Engineer: What surface of the target does this nanobody cover?

Analyst: Mostly beta strands, with a mix of acidic, aromatic and aliphatic side chains. The target is a lipocalin family protein from an uncultured Rikenella species, or possibly one domain of it. Every structure and binding verdict here comes from computation, not experiment.

Engineer: The target sequence is: MTWEVYKTYYADEEGSEWDDEYGVAAGCQSFLIITANGTGAMEDIDEGNKHTTSFTYEIESGYVTITDSYGDTERWTVKSLTDKGLVLESICGNETLAIYYKRIK

The starting nanobody is: QVKLEESGGGLVQAGRSLRLSCAASEHTHGIIALGWFRQAPGKERESVAVIRTRSGRTSYADSVKGRFTISRDNAKKTLYLQMNSLKPEDTAVYYCAALYLFKTRYSSWGQGTQVTVSS

The two are predicted to dock like this:
């Protein structure tokens, strides 16, 4: 399965909020690629430069835990999952990060 | 990962200005925010100013609003903090850091630069 970021949301420690747009029109793209057996990759394209990061993942009810190639783990709340969309959210202290994906494969 | 290095700190009288710089390496893919943070003796590190890398939107701690300005240069390799009307309460070690997509905590912390404001 392949997902493309179309928006990120960030709220800082003071409660300020903003969104950033992604996609061809925004000049940057990011893809989440989910493969079999708990493996995946994130592929970023910025001004034509491609960078790919591999990860492993585990799915729990309402959560996904992602382990990057450095061994760092991050637990993400699955805020929404439909046939067309995925929203992952992470809260650290008073900061909130959410990533909005559309399905492309 | 990006490597970040702060500079521009020093001793300054209250009411004066300083400009901090944060030089970034070429490894900036996946960064969604860059920030200035500070830690005073005996206190926890706190957010001072943040800039979103895509939109350019900024946010500031209430204690520095109207006095501090975060910015980036056109090369996108240097982050700045313009600090005007400095107060003794601004005395701290200042750090820059990056927030990566899929990370919940700022990382790539520099070594810090000391700012000391005397009355």
């Amino acid at each position: 399965m392949t997902w493309e970021v179309y928006k990120t949301y960030y709220a800082d420690e003071e409660g300020s909020e903003w969104d950033d747009e992604y996609g061809v029109a925004a000049g940057c793209q990011s893809f989440l690629i989910i493969t079999a057996n708990g493996t995946g990759a994130m592929e970023d394209i910025d001004e034509g430069n491609k960078h790919t990061t591999s990860f492993t993942y585990e799915i729990e009810s309402g959560y996904v835990t992602i382990t990057d190639s450095y061994g760092d783990t991050e637990r993400w709340t699955v805020k929404s999952l439909t046939d067309k969309g995925l929203v992952l959210e992470s809260i650290c202290g008073n900061e909130t990060l959410a990533i909005y994906y559309k399905r492309i494969k | 990962q990006v490597k970040l290095e702060e500079s521009g700190g020093g001793l300054v009288q209250a009411g004066r200005s300083l400009r901090l710089s944060c030089a970034a390496s070429e490894h900036t893919h996946g960064i969604i925010a860059l920030g200035w943070f500070r830690q005073a003796p005996g206190k926890e590190r706190e957010s001072v100013a943040v800039i979103r890398t895509r939109s350019g939107r900024t946010s500031y701690a209430d204690s520095v609003k109207g006095r501090f300005t975060i910015s980036r240069d056109n090369a996108k390799k240097t982050l700045y903090l313009q600090m005007n009307s400095l107060k003794p309460e601004d005395t701290a070690v200042y750090y820059c850091a990056a927030l990566y997509l899929f990370k919940t905590r700022y990382s790539s912390w520099g070594q810090g630069t000391q700012v000391t404001v005397s009355s």

Numbering is sequential along each chain, not by an antibody scheme. Each design is built on the incumbent, the best so far, and compared with it. What does T104V do? In the binder's CDR3, T104 hydrogen-bonds to target E74 and rests against S90.

Analyst: Predicted binding is reduced, and the model cannot place the nanobody with confidence. Valine has threonine's shape without its hydroxyl, so losing the bond to E74 is a plausible cause. T104 stays.

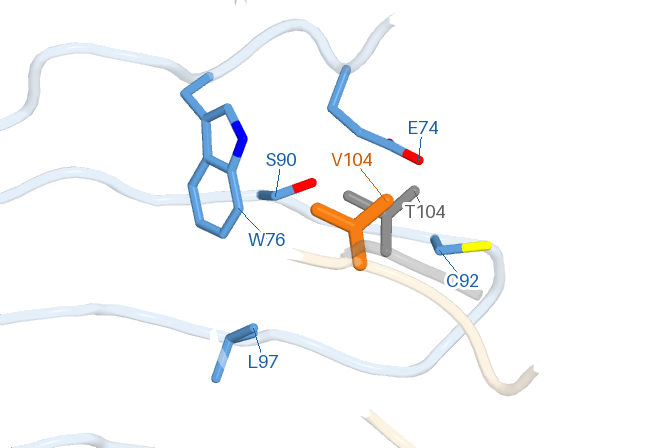
T104V, laid onto the earlier design's pose near target E74, W76 and S90, with the old side chain gray, the new one orange and target residues blue. Throughout, dashed lines are the polar contacts of just the one model drawn; the text counts only contacts that most of the models share.

Engineer: Also in CDR3, F102 sits among target L32, M42, I66, W76 and I99. How does F102L fare?

Analyst: It is a better predicted binder and becomes the incumbent. Leucine keeps those contacts except L32. This hydrophobic pocket may accommodate a smaller, flexible side chain more easily than a rigid ring.

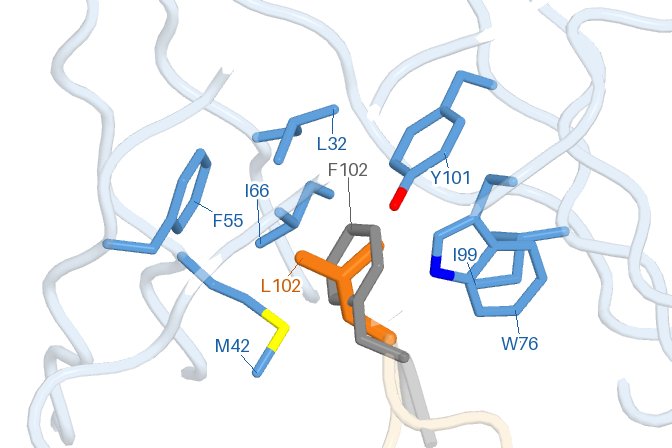
F102L among target L32, M42, I66, W76 and I99.

Engineer: What about R52S in CDR2? The arginine lies against target Y10 and W18.

Analyst: That design is predicted to bind far better, so it takes over. Serine still touches W18 and hydrogen-bonds to target D20. Binder R57 gains a bond to the target's E17 backbone and S59 one to D12, while S55 loses its backbone bond to D20. A short polar residue probably lets the loop settle more comfortably.

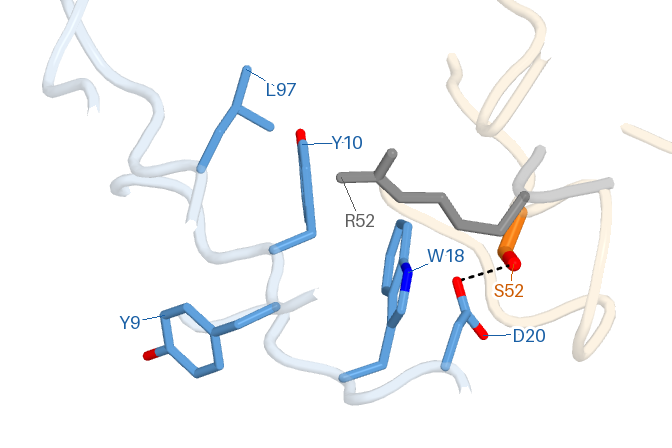
R52S beside target Y10, W18 and D20.

Engineer: Take I32V with L102F. Binder I32, in CDR1, grazes target Y22, while L102 touches M42, I66 and I99 and bonds through its backbone to W76.

Analyst: The pair is much less likely to bind, by the model, and is dropped. V32 only brushes target D20 and Y22, and F102 keeps just M42. That fits the earlier preference for leucine, though the two replacements cannot be judged separately.

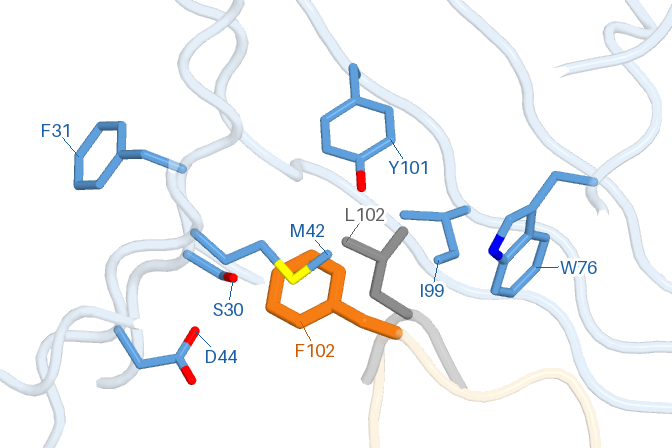
L102F near target M42, W76 and I99.

Engineer: In CDR2, S55 hydrogen-bonds to target D20. What happens with S55H?

Analyst: Predicted binding is sharply reduced, so serine stays. Histidine leans on D20 and bonds to it through the backbone, but the side-chain bond is gone, as is binder R57's bond to target E17. A small hydroxyl seems better suited to this carboxylate.

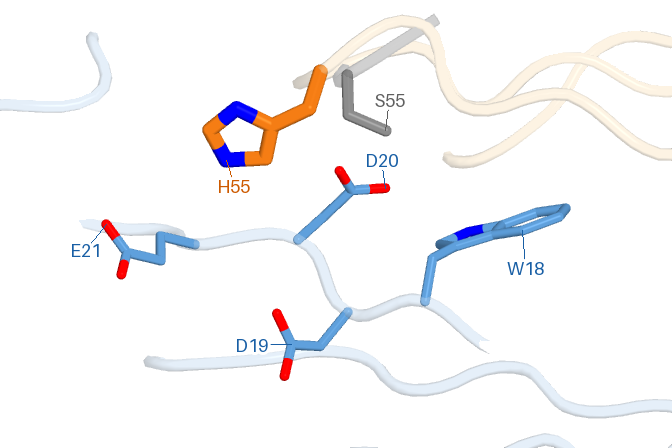
S55H beside target D19 and D20.

Engineer: And R57I with Y106F? In CDR2, R57 bonds to the target's E17 backbone and lies on W18. In CDR3, Y106 hardly reaches target E95.

Analyst: Together they make a better predicted binder, and both are carried forward. The pose shifts, with I57 against target W18 and D20, and F106 against Y10. In the framework, S47 gains a bond to target D12, and E46 comes near the like-charged E14. Nonpolar packing on the aromatics may help, but neither replacement can take sole credit.

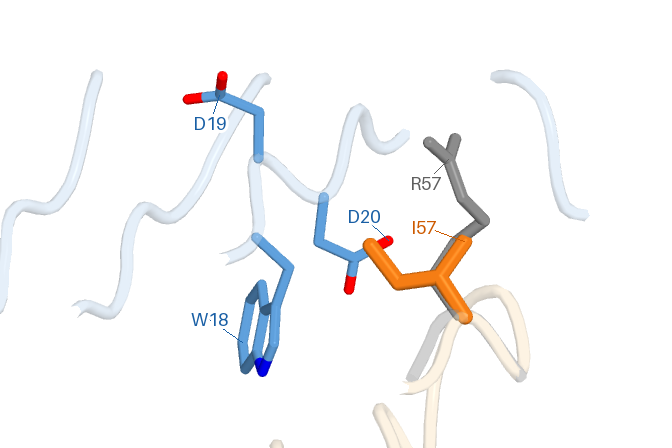
R57I near target W18 and D20, with the old binder laid onto the new pose.

Engineer: A33 in CDR1 only skims target W18. How does A33P do?

Analyst: It is predicted to bind much worse, and alanine remains. Proline reaches target Y10 and W18, while binder I57 loses D20. Its ring may strain the backbone or crowd the aromatics.

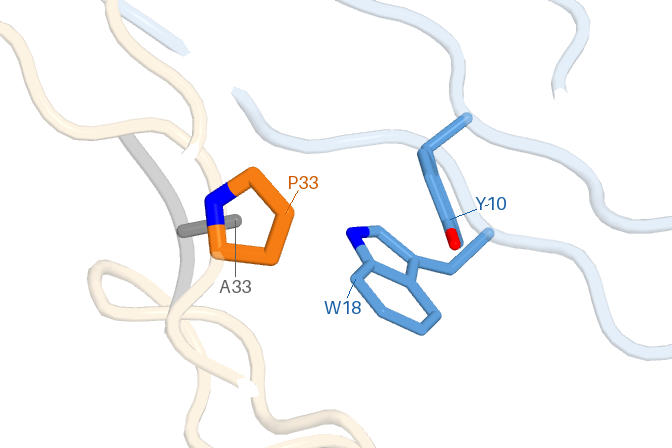
A33P beside target Y10 and W18.

Engineer: What of L99F with F106L, both in CDR3? L99 touches target L97, and F106 touches Y10.

Analyst: This is a far poorer predicted binder, and neither is kept. F99 now meets Y10, and L106 has no lasting contact. Binder L102, K103 and T104 each lose a contact with target E74 or W76, suggesting that one or both replacements unsettle the loop.

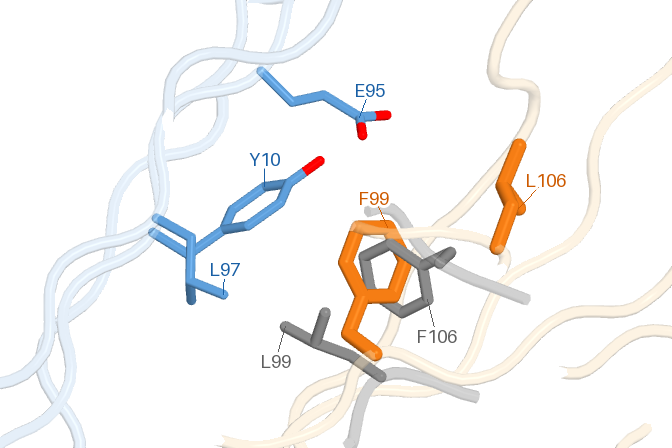
L99F and F106L near target Y10, E95 and L97.

Engineer: V50 in CDR2 rests on target Y10 and W18. What does V50T bring?

Analyst: Predicted binding is essentially unchanged, so the incumbent stands. Threonine hydrogen-bonds to W18, which perhaps offsets the lost nonpolar packing.

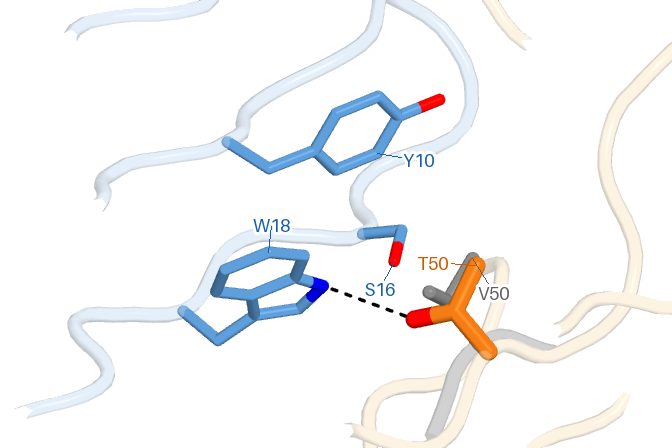
V50T near target Y10 and W18.

Engineer: Consider A33L with S59D. Binder A33 skims target W18, and S59, in CDR2, bonds to S16 while touching E17 and W18.

Analyst: By the model, that design is far less likely to bind, and it is set aside. L33 contacts target Y10 and W18, and binder I57 loses D20, just as with proline. D59 trades S16 for a bond to the target's E17 backbone. Crowding at 33 or extra negative charge on an acidic surface could be responsible.

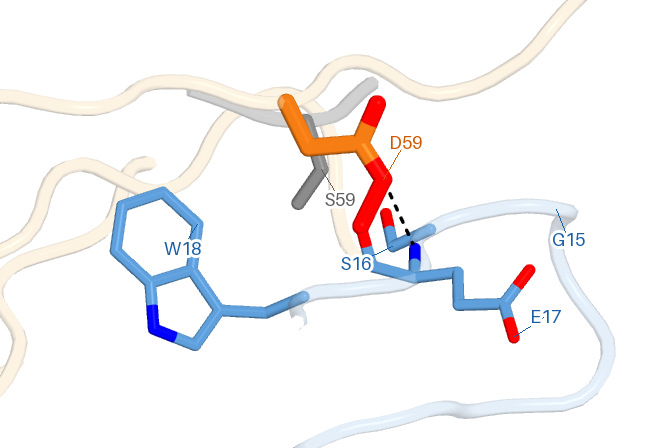
S59D beside target S16, E17 and W18.

Engineer: How about L102S? The leucine touches target M42, I66 and I99, with a backbone bond to W76.

Analyst: It is predicted to bind about as well, and leucine is retained. Serine touches only M42, so the contacts don't explain the tie. Filling this pocket may matter less than avoiding a bulky ring.

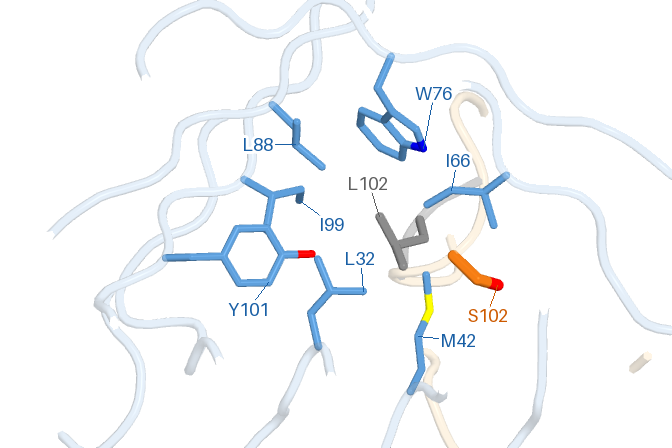
L102S among target M42, I66, W76 and I99.

Engineer: H29 in CDR1 touches and hydrogen-bonds to target H51. What follows from H29S?

Analyst: Predicted binding holds level, leaving H29 in place. Serine keeps the contact without the bond, which therefore seems to contribute little.

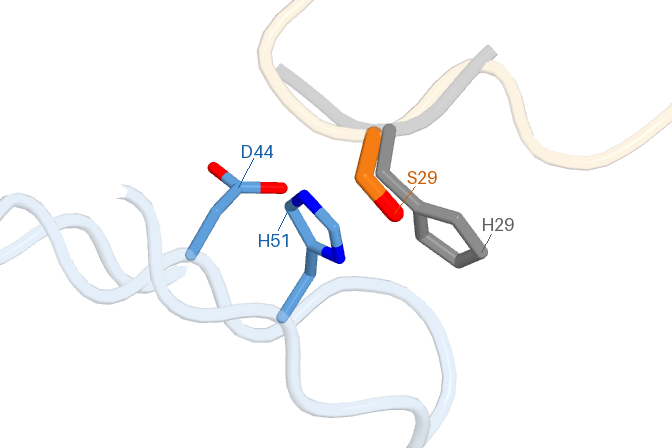
H29S near target D44 and H51.

Engineer: What does L99Y do by itself, where leucine meets target L97?

Analyst: It makes a much poorer predicted binder and is discarded. Tyrosine keeps L97 and adds target Y10, while binder L102 exchanges target I99 for W76. Both rings tried at 99 reach Y10, so they may intrude on space that neighboring binder residues need.

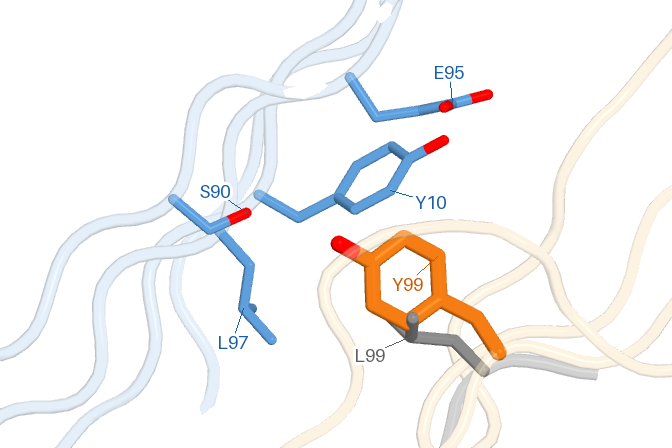
L99Y near target Y10 and L97.

Engineer: And V50L, where valine lies on target Y10 and W18?

Analyst: Predicted binding is improved, making this the incumbent. Leucine has the same partners, although binder S59 loses touch with target E17 and W18. The longer side chain probably fits the aromatic pair more snugly.

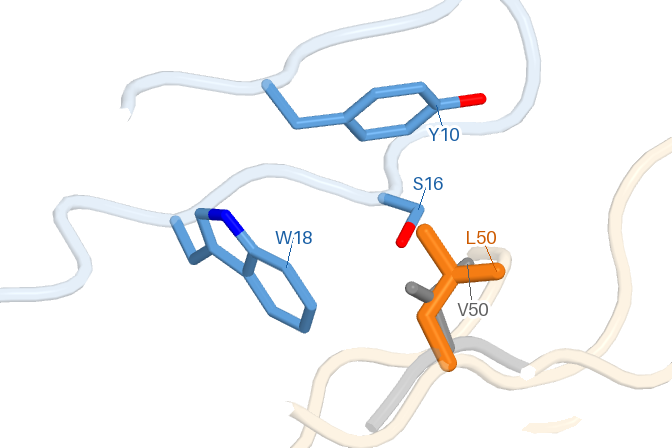
V50L beside target Y10, S16 and W18.

Engineer: L101 in CDR3 contacts target V5 and I99. How does L101F compare?

Analyst: The model makes it less likely to bind, so leucine stays. The ring touches target V5, S30, F31, M42 and Y101, but binder L102 shifts off target I99 toward L32 and F55. The added bulk may displace its neighbor.

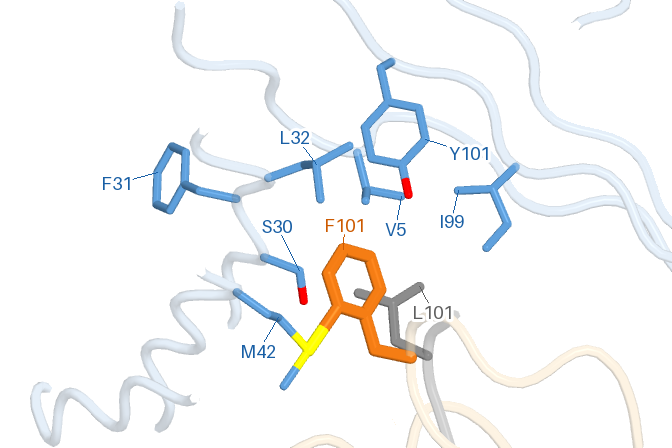
L101F among target V5, S30, F31, M42 and Y101.

Engineer: With binder L50 against target Y10 and W18, what does L50F change?

Analyst: Predicted binding is about the same, and L50 is kept. Phenylalanine adds target S16, while binder S52 loses its contact with W18 and S59 its packing on S16. The gains and losses appear to cancel.

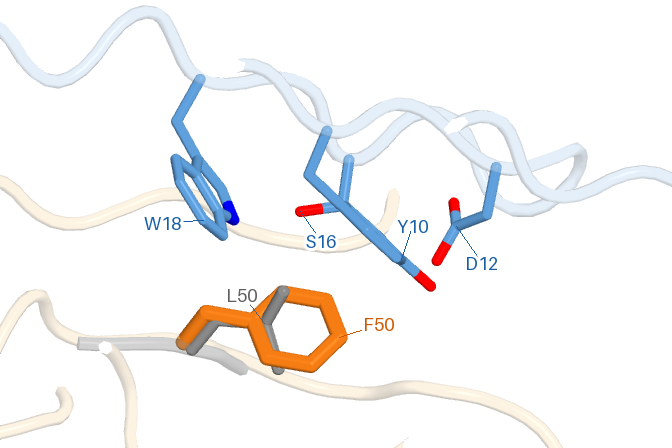
L50F near target Y10, S16 and W18.

Engineer: Binder T104 bonds to target E74 through both backbone and side chain, and touches W76 and S90. What about T104Y?

Analyst: It is predicted to bind worse, so threonine remains. Tyrosine keeps the packing and adds target C92, and binder K103 gains a salt bridge to E74, but both hydrogen bonds disappear. Together with the valine result, this suggests a need for a hydroxyl close to the backbone.

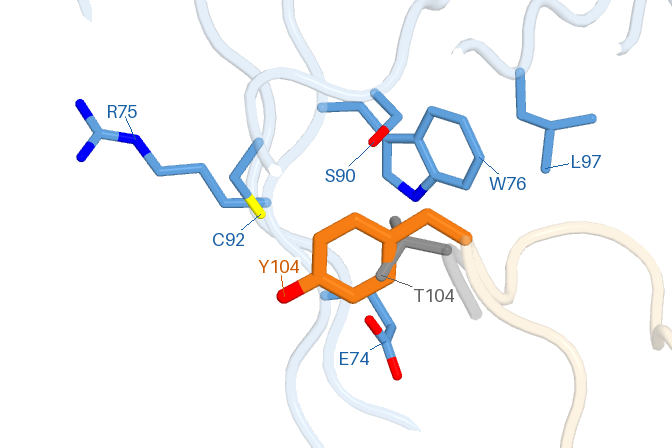
T104Y near target E74, W76, S90 and C92.

Engineer: Binder F106 rests on target Y10. How does F106R fare?

Analyst: Predicted binding is greatly reduced, and the replacement is dropped. Arginine finds no stable partner, even with target E95 nearby. Binder L102 loses its bond to target W76, and K103 its packing on E74. The ring on Y10 probably helps hold CDR3 in position.

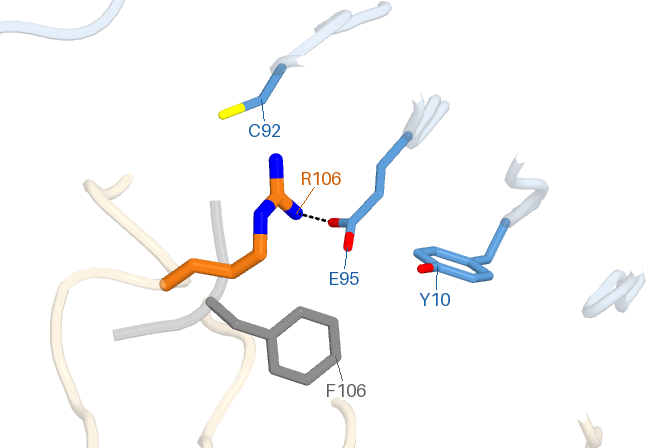
F106R near target Y10 and E95.

Engineer: And S52I? The binder's serine touches target W18 and hydrogen-bonds to D20.

Analyst: That is a poorer predicted binder, so S52 stays. Isoleucine touches both, but its side chain cannot bond to D20. Binder R54 also loses its salt bridge to target D44, and I57 loses W18. As with arginine, the larger residue seems to disturb CDR2.

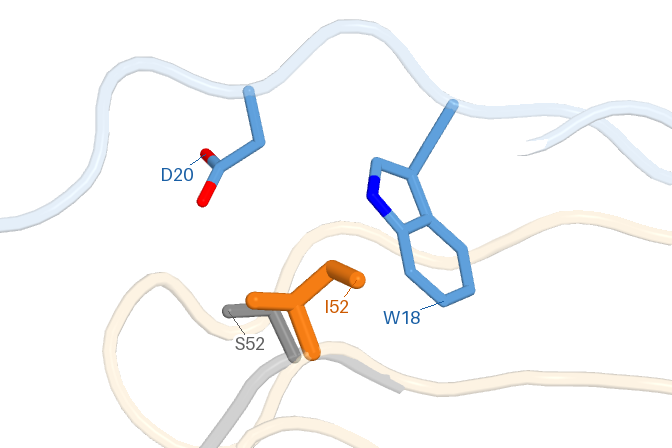
S52I beside target W18 and D20.

Engineer: Which design is best overall?

Analyst: The one carrying V50L, R52S, R57I, F102L and Y106F. It is predicted to bind far better than the start, with a confidently modelled interface. Its sequence is: QVKLEESGGGLVQAGRSLRLSCAASEHTHGIIALGWFRQAPGKERESVALISTRSGITSYADSVKGRFTISRDNAKKTLYLQMNSLKPEDTAVYYCAALYLLKTRFSSWGQGTQVTVSS

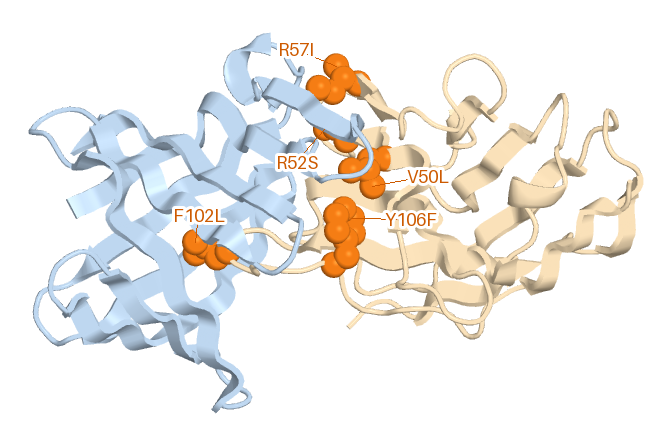
The final complex, with the target pale blue, the binder pale orange and side chains that differ from the start as orange spheres.

Engineer: So what does this target want from a binder?

Analyst: In CDR2, the predictions favor small hydroxyl side chains at 52 and 55 for target D20, and leucine or phenylalanine at 50 against target Y10 and W18. Isoleucine at 57 fits beside W18, though it appears only jointly with Y106F.

In CDR3, they favor threonine at 104 for target E74, phenylalanine at 106 on target Y10, and leucines at 99, 101 and 102 along the hydrophobic strands. Serine is tolerated at 102, and at 29 in CDR1.

They disfavor aromatic rings at 99, 101, 102 and 104, valine at 104, larger residues at 52 and 55, arginine at 106 and proline at 33. On this surface, extra bulk often adds contacts while lowering predicted binding, so compact side chains that preserve the bonds to target D20 and E74 are favored.